Binder edits against a HigA2-like helix-turn-helix protein

The target is a HigA2-like helix-turn-helix domain-containing protein from Nitrospirota, and the sequence used here may be one domain of it.

Target sequence: MTRATVTKGSGNVFRDLGFSEEKSAELILKSSLLQALQETIKGRGWKQVEAAVQLGIDQAKVSKLLAGQMAGFSIERLVHFLSLLGQDIEVTVRKAPHGRRRGTVRAKGTRIQKIPA

Starting binder, a 64-residue minibinder: QLINYTRESVRKRILKEISKTKDKEKAARYRKAIEKVFASFPDELKDPRNAARIFFGLQLYIQQ

Predicted structure:
Amino acid sequence: MTRATVTKGSGNVFRDLGFSEEKSAELILKSSLLQALQETIKGRGWKQVEAAVQLGIDQAKVSKLLAGQMAGFSIERLVHFLSLLGQDIEVTVRKAPHGRRRGTVRAKGTRIQKIPA
Amino acid sequence: QLINYTRESVRKRILKEISKTKDKEKAARYRKAIEKVFASFPDELKDPRNAARIFFGLQLYIQQ
């Protein structure tokens, strides 16, 4: 019996993969920052060598970043990289709604990648 | 050049990561888990952002 095709659930794919609630919340934030960073680099058209210079890390680290290896990067480091590339990050903290005793972590789309037109 | 997150690219990349695992029992468990994930998330794998998150989660899972 499988329920994977029912409907999109919480929108937290990490919970659906079996990570704990605490870890899943962390991974939503981390993956959102990583995706924003990857998309920022893509939007600049940089080769890995240029990305390495701009981020102040070696090419091996850039290769891991672009491959999505979250384990090698802290949230703090990803925030630093985004700031270095001129991206603003907004964090909003709100009280969990009535009926929930534990807060959740959510990431809003790709507004970090918003390009002025 | 950045990775295009599609079902095929996610599968190819994650199987390549598993091939680096020297423990044969561990590698077999990971491959079985991958099959379950791809069967469980057909719609999510059509969306590049969700496919990327699935790929990130699988990477983390096999690195444990």

The site on the target is mostly helical. It takes in the loop around Gly9, the helical stretch from Val13 to Leu17, a helical face from Leu27 to Lys42, and the segment from Leu66 to Ala71. All structures and effects on binding reported here are computed, not measured in an experiment. Each trial edits the baseline, meaning the best design so far, and is compared with it.

Trial 1 is tagged F41Y; the binder is now predicted to bind the target far more readily. Phe41, in a binder loop, rests against target Val13, Asp16 and Leu17. Tyr41 trades Leu17 for Gly9 and Gly11, and hydrogen bonds to Asp16 and the target backbone at Ser10, Asn12 and Val13. The hydroxyl probably satisfies polar groups that a bare ring cannot. Binder Ser40 also gains a backbone-to-backbone hydrogen bond with target Gly9. F41Y enters the baseline.

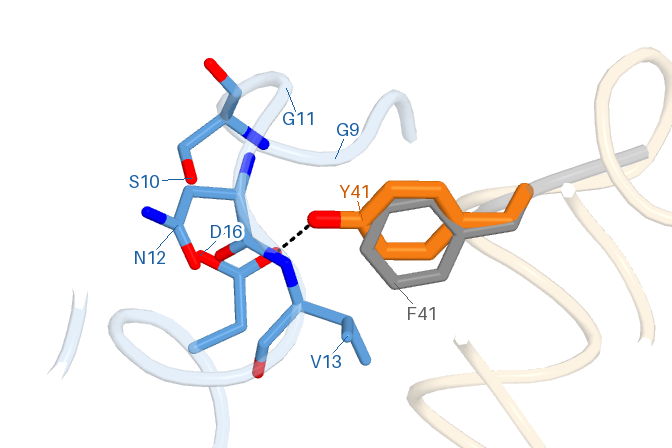
F41Y with the old binder laid onto the new pose, showing the old side chain in gray, the new one in orange, and target Gly9 through Val13 and Asp16 in blue. These views use one predicted model apiece and draw its polar contacts as dashes; some don't hold up in repeat predictions, and the text doesn't count them.

For trial 2, consider G57W. Relative to the baseline, predicted affinity is sharply lowered. Gly57, in binder helix 3, only grazes target Phe14, Leu17 and Met70. The variant cannot be placed reliably on the target, so its contacts are unknown, but a bulky indole plausibly has no room where glycine sits. The edit is dropped.

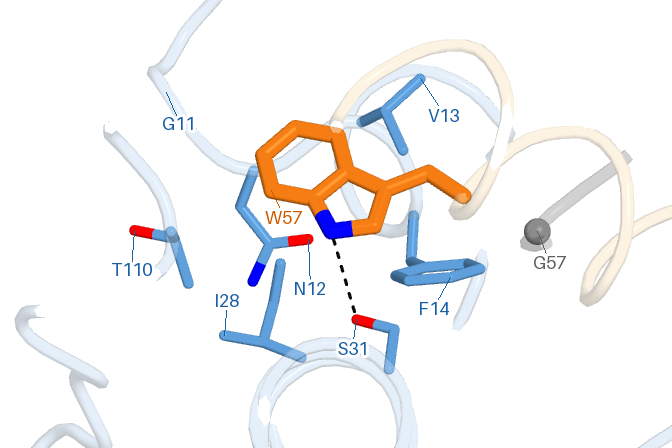
G57W among target residues including Val13, Phe14, Ile28 and Ser31.

Trial 3, A39Q/F56H, has a predicted binding outlook that is likely neutral. In binder helix 2, Ala39 has no stable contact and Gln39 just brushes target Val6. In helix 3, His56 keeps the packing of Phe56 against target Ser31, Leu34, Gly68 and Met70, loses Gln35 and Gln38, and adds a hydrogen bond to Ser31, which binder Arg53 releases. Gains and losses may cancel, though neither edit is tested alone. The baseline stands.

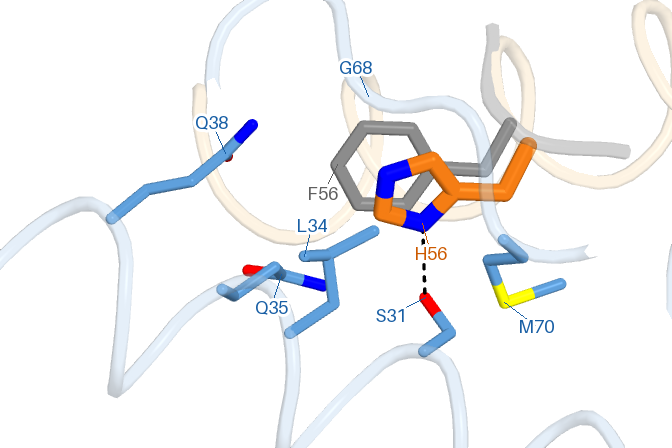
F56H with target Ser31, Leu34, Gln35, Gln38, Gly68 and Met70.

For the L58R variant in trial 4, the modelled interface binds far worse. Leu58, in binder helix 3, lies against target Leu17, whereas the arginine variant yields no trustworthy bound structure. Putting a charge at a hydrophobic contact is a likely cause. Leu58 stays.

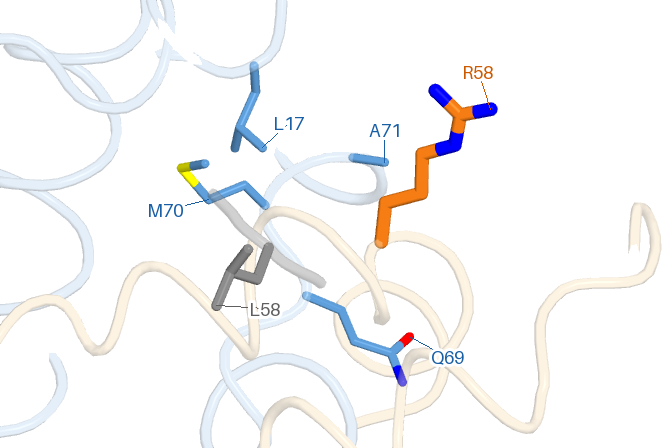
L58R laid onto the earlier design's pose, with target Leu17, Gln69, Met70 and Ala71.

Trial 5, edit L2F; predicted standing against the baseline: outperforms it. Leu2, in the binder's N-terminal loop, contacts target Gln38, Lys42 and Leu66. Phe2 exchanges Gln38 for target Ile41, and binder Gln1 gains a hydrogen bond to the backbone of target Trp46. The larger ring seems to cover this largely nonpolar patch better. L2F is carried forward.

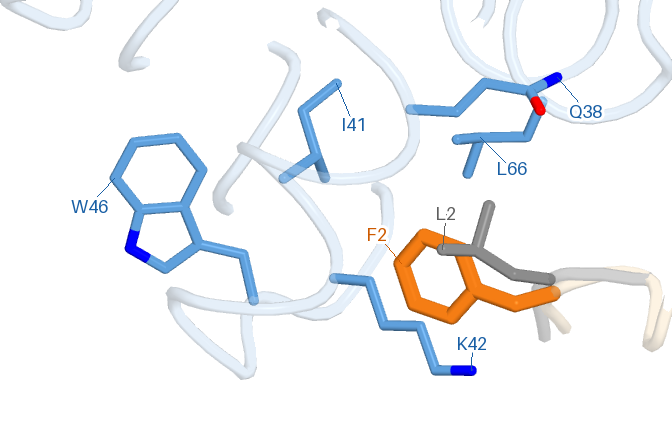
L2F with target Gln38, Ile41, Lys42, Trp46 and Leu66.

Trial 6 is tagged Q59T; the binder is expected to bind about as before. Gln59, in binder helix 3, leans on target Gln69 and hydrogen bonds to the backbone of Ala67 and Gln69. The shorter Thr59 only skims target Gly68, and binder Arg49 loses a bond to the backbone of target Thr110. These bonds may add little because water can replace them. The edit is not kept.

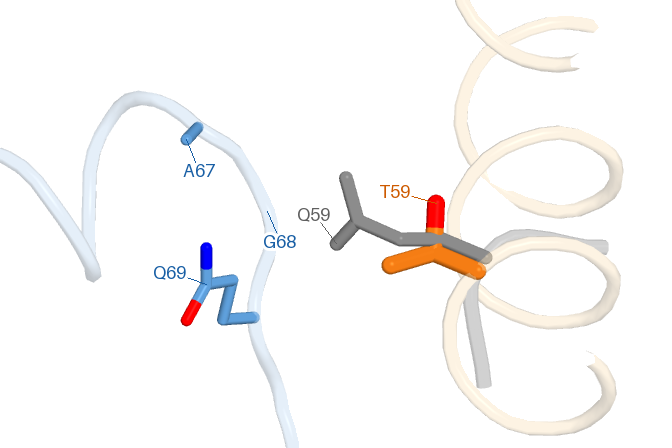
Q59T beside target Ala67, Gly68 and Gln69.

For trial 7, consider L58F. Relative to the baseline, computed affinity is lowered. Binder Leu58 packs against target Leu17, but Phe58 hardly meets it. Binder Tyr41 also loses its bond to the target Val13 backbone, and binder Arg49 its links to target Glu39 and Thr110. Together with L58R, this suggests that the position needs leucine's shape as well as its hydrophobicity. The baseline is unchanged.

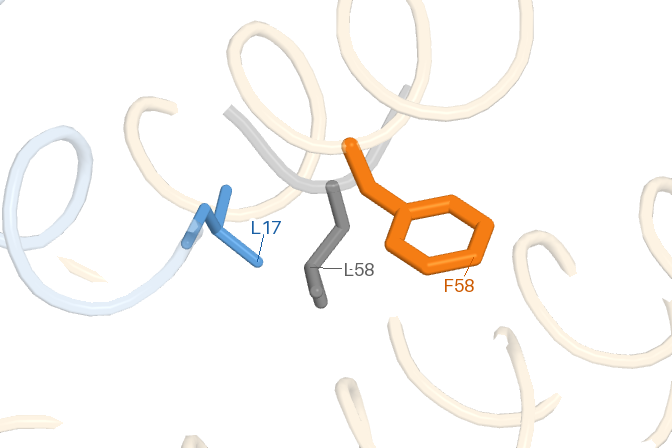
L58F beside target Leu17.

Trial 8, A52N, has a predicted binding outlook that is strongly negative. Ala52, in binder helix 3, sits lightly against target Gln35. Asn52 forms a hydrogen bond to target Gln38, but binder Gln1 lets go of target Trp46, and binder Phe2 of target Ile41 and Lys42. The larger polar side chain appears to gain its bond at the expense of the N-terminal loop. Ala52 stays.

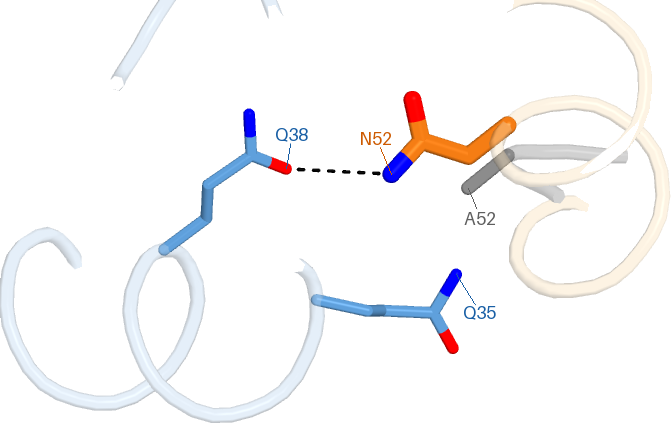
A52N with target Gln35 and Gln38.

For the Y5N variant in trial 9, the modelled interface binds much worse. Tyr5, in the binder's N-terminal loop, hydrogen bonds to target Gln38, while Asn5 makes no lasting contact. Binder Gln1, Phe2 and Ile3 lose target Trp46, Ile41 and Ala67, respectively. Asparagine is probably too short to supply a link that steadies the whole loop. The edit is dropped.

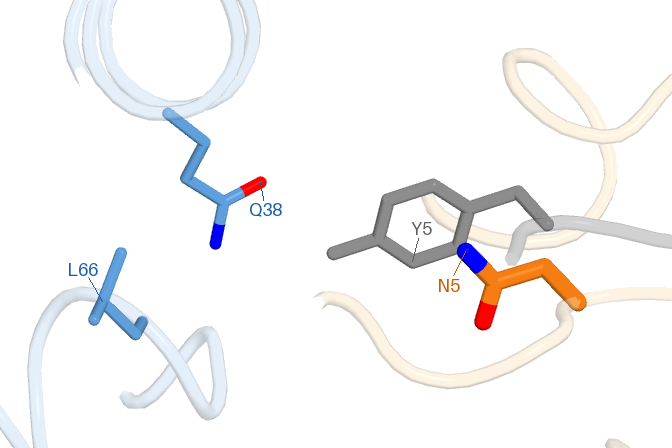
Y5N with target Gln38 and Leu66.

Trial 10, edit G57W; predicted standing against the baseline: falls far below it. With Phe2 now in the binder, Gly57 still lies just within reach of target Phe14 and Leu17. As in trial 2, tryptophan gives no dependable pose, consistent with too little space on this side of helix 3. Gly57 stays.

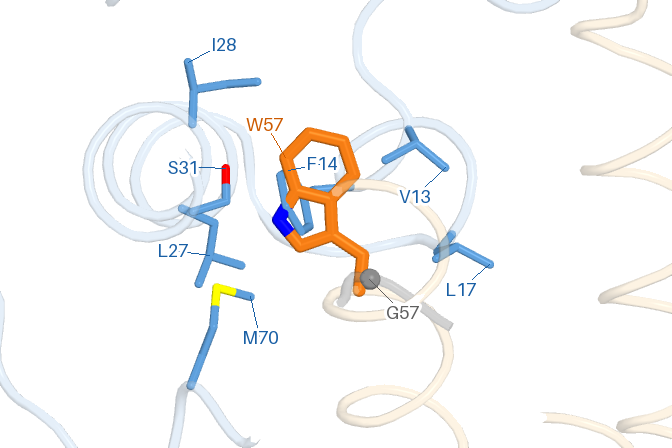
G57W laid onto the earlier design's pose, with target residues including Phe14, Leu17 and Met70.

Trial 11 is tagged V37I; the binder is now predicted to bind more readily. Val37, in binder helix 2, rests on target Val13 and Leu17. Ile37 keeps both and also reaches Asp16. Its extra carbon likely fills the space better while preserving a branched, nonpolar shape. V37I joins the baseline.

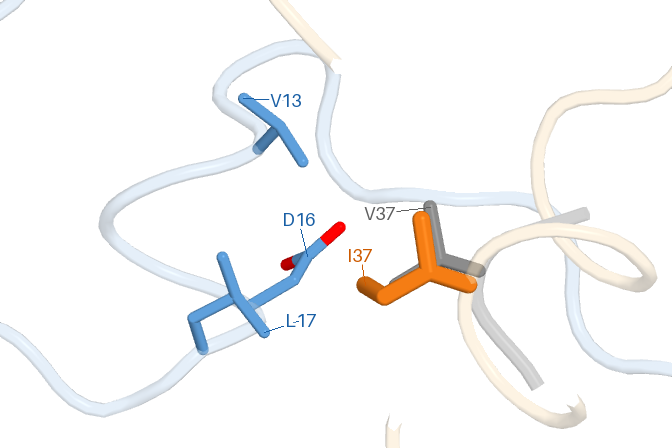
V37I with target Val13, Asp16 and Leu17.

For trial 12, consider I3K/Y41V. Relative to the baseline, predicted affinity is greatly lowered. In the binder's loops, Ile3 contacts target Ala67, and Tyr41 holds target Gly9, Val13 and Asp16. Neither Lys3 nor Val41 keeps a stable contact. The binder shifts, its Phe2 leaving target Ile41 and Leu66 and its Tyr5 leaving target Gln38. Valine lacks tyrosine's reach and hydroxyl, and lysine brings charge to a nonpolar contact, so either or both could be responsible. Neither is kept.

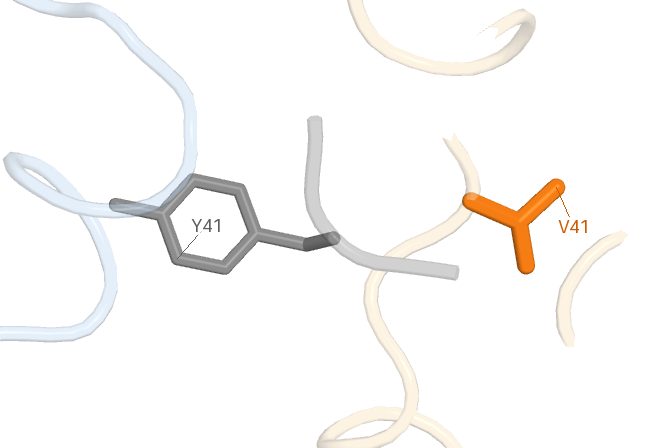
Y41V with the old binder laid onto the new pose and no target residue near enough to draw.

Trial 13, R53K, has a predicted binding outlook that is likely negative. Arg53, in binder helix 3, lies against target Phe14 and hydrogen bonds to Ser31 and Ser32. Lys53 bonds to Ser32 and Gln35 and loses Phe14. Since the charge is unchanged, arginine's flat guanidinium group, able to pack and donate bonds at once, probably makes the difference. Arg53 stays.

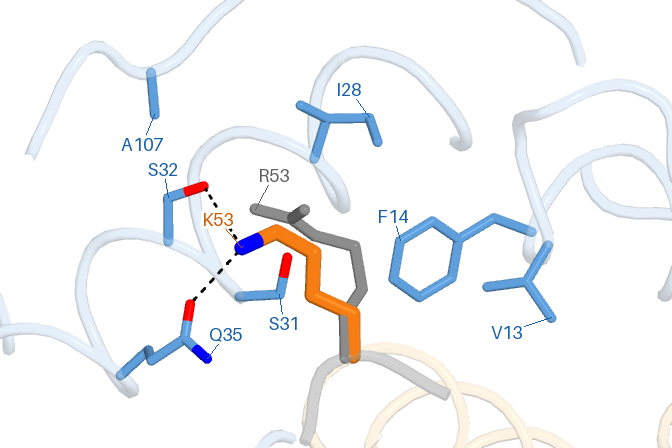
R53K with target residues including Phe14, Ser31, Ser32 and Gln35.

For the E17L/A33V variant in trial 14, the modelled interface binds better. Binder position 17, in helix 1, has no steady contact as either glutamate or leucine. In helix 2, Ala33 has none either, and Val33 only brushes target Leu17. Binder Gln59 moves a hydrogen bond from the backbone of target Gln69 to that of Gly68. These small changes do not explain the gain, and neither edit can be credited alone. Both are carried forward.

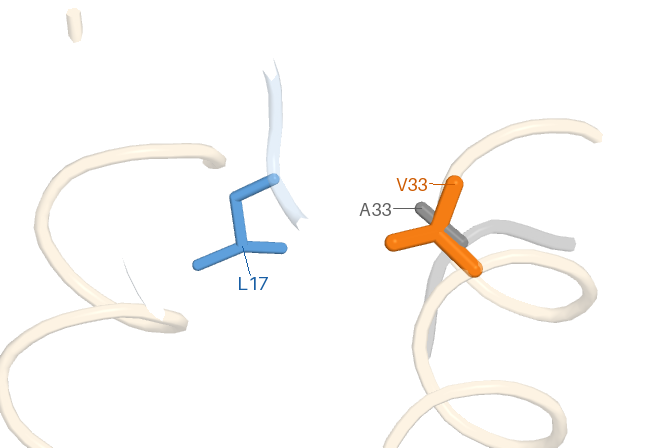
A33V beside target Leu17.

Trial 15, edit S40N; predicted standing against the baseline: roughly matches it. Ser40, in binder helix 2, hydrogen bonds to the backbone of target Thr7. Asn40 gives this up and packs against target Gly9. Both keep the backbone-to-backbone bond with Gly9, which may be why the swap matters little. The baseline retains Ser40.

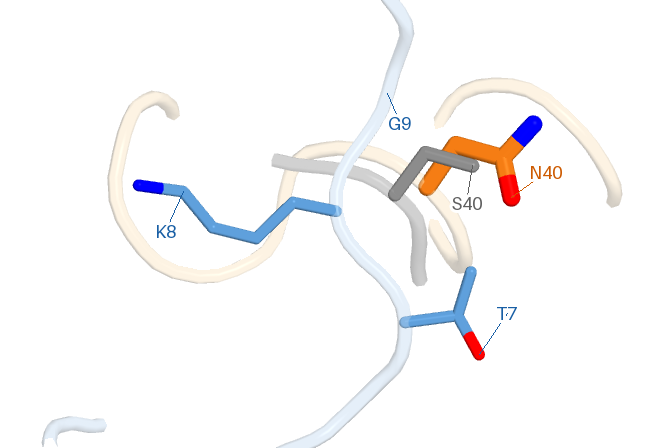
S40N with target Thr7, Lys8 and Gly9.

Trial 16 is tagged I37N/Y41F; the binder is now expected to bind far less readily. Binder Ile37 covers target Val13 and Leu17, whereas Asn37 keeps Val13 and hydrogen bonds to Asp16. Binder Phe41 retains none of the contacts of Tyr41 with target Gly9, Val13 and Asp16. The pose moves, bringing binder Tyr30 and Val33 onto target Leu17 and taking binder Phe2 off its patch. Trial 1 points to the missing hydroxyl as one cause, and a polar residue at binder position 37 may add to the cost. Both edits are dropped.

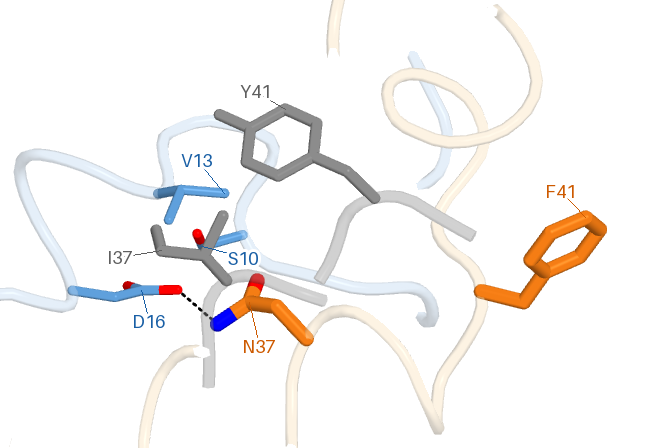
I37N/Y41F with the old binder laid onto the new pose, beside target Ser10, Val13 and Asp16.

The best design overall is the one from trial 14. It carries L2F/E17L/A33V/V37I/F41Y and is predicted to bind far better than the start.

Final binder: QFINYTRESVRKRILKLISKTKDKEKAARYRKVIEKIFASYPDELKDPRNAARIFFGLQLYIQQ

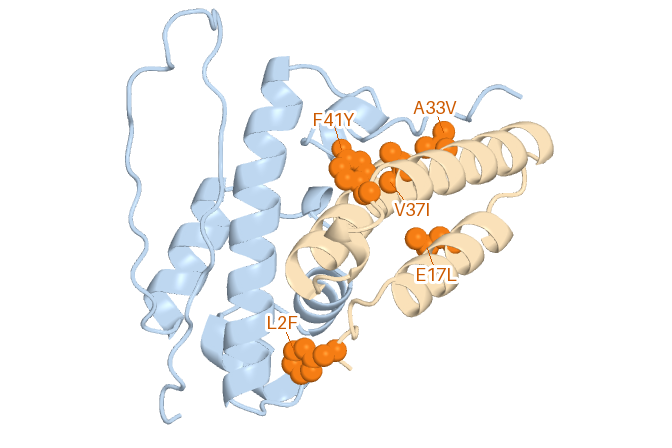
The whole final complex, with the target in pale blue, the binder in pale orange and the side chains that differ from the start as orange spheres.

Around target Val13, Asp16 and Leu17, the predictions favor tyrosine at binder position 41, where it combines ring packing with hydrogen bonds, supported by the branched nonpolar side chains of Ile37 and Leu58. In the binder's N-terminal loop they favor an aromatic Phe2 against target Ile41, Lys42 and Leu66, and a Tyr5 long enough to bond to target Gln38. In helix 3 they favor Arg53 over lysine against target Phe14, Ser31 and Ser32, with small residues at positions 52 and 57. Binder Leu17 and Val33 are supported only as a pair.

The predictions leave more freedom at binder positions 40 and 59, and tolerate histidine in place of the broadly packed Phe56, at least alongside Gln39. They disfavor tryptophan's bulk at binder position 57, a charge or an aromatic ring at 58, and asparagine at 5 or 52. They also warn against judging an edit by one new hydrogen bond, since the favored designs keep both the N-terminal loop and Tyr41 seated on the target.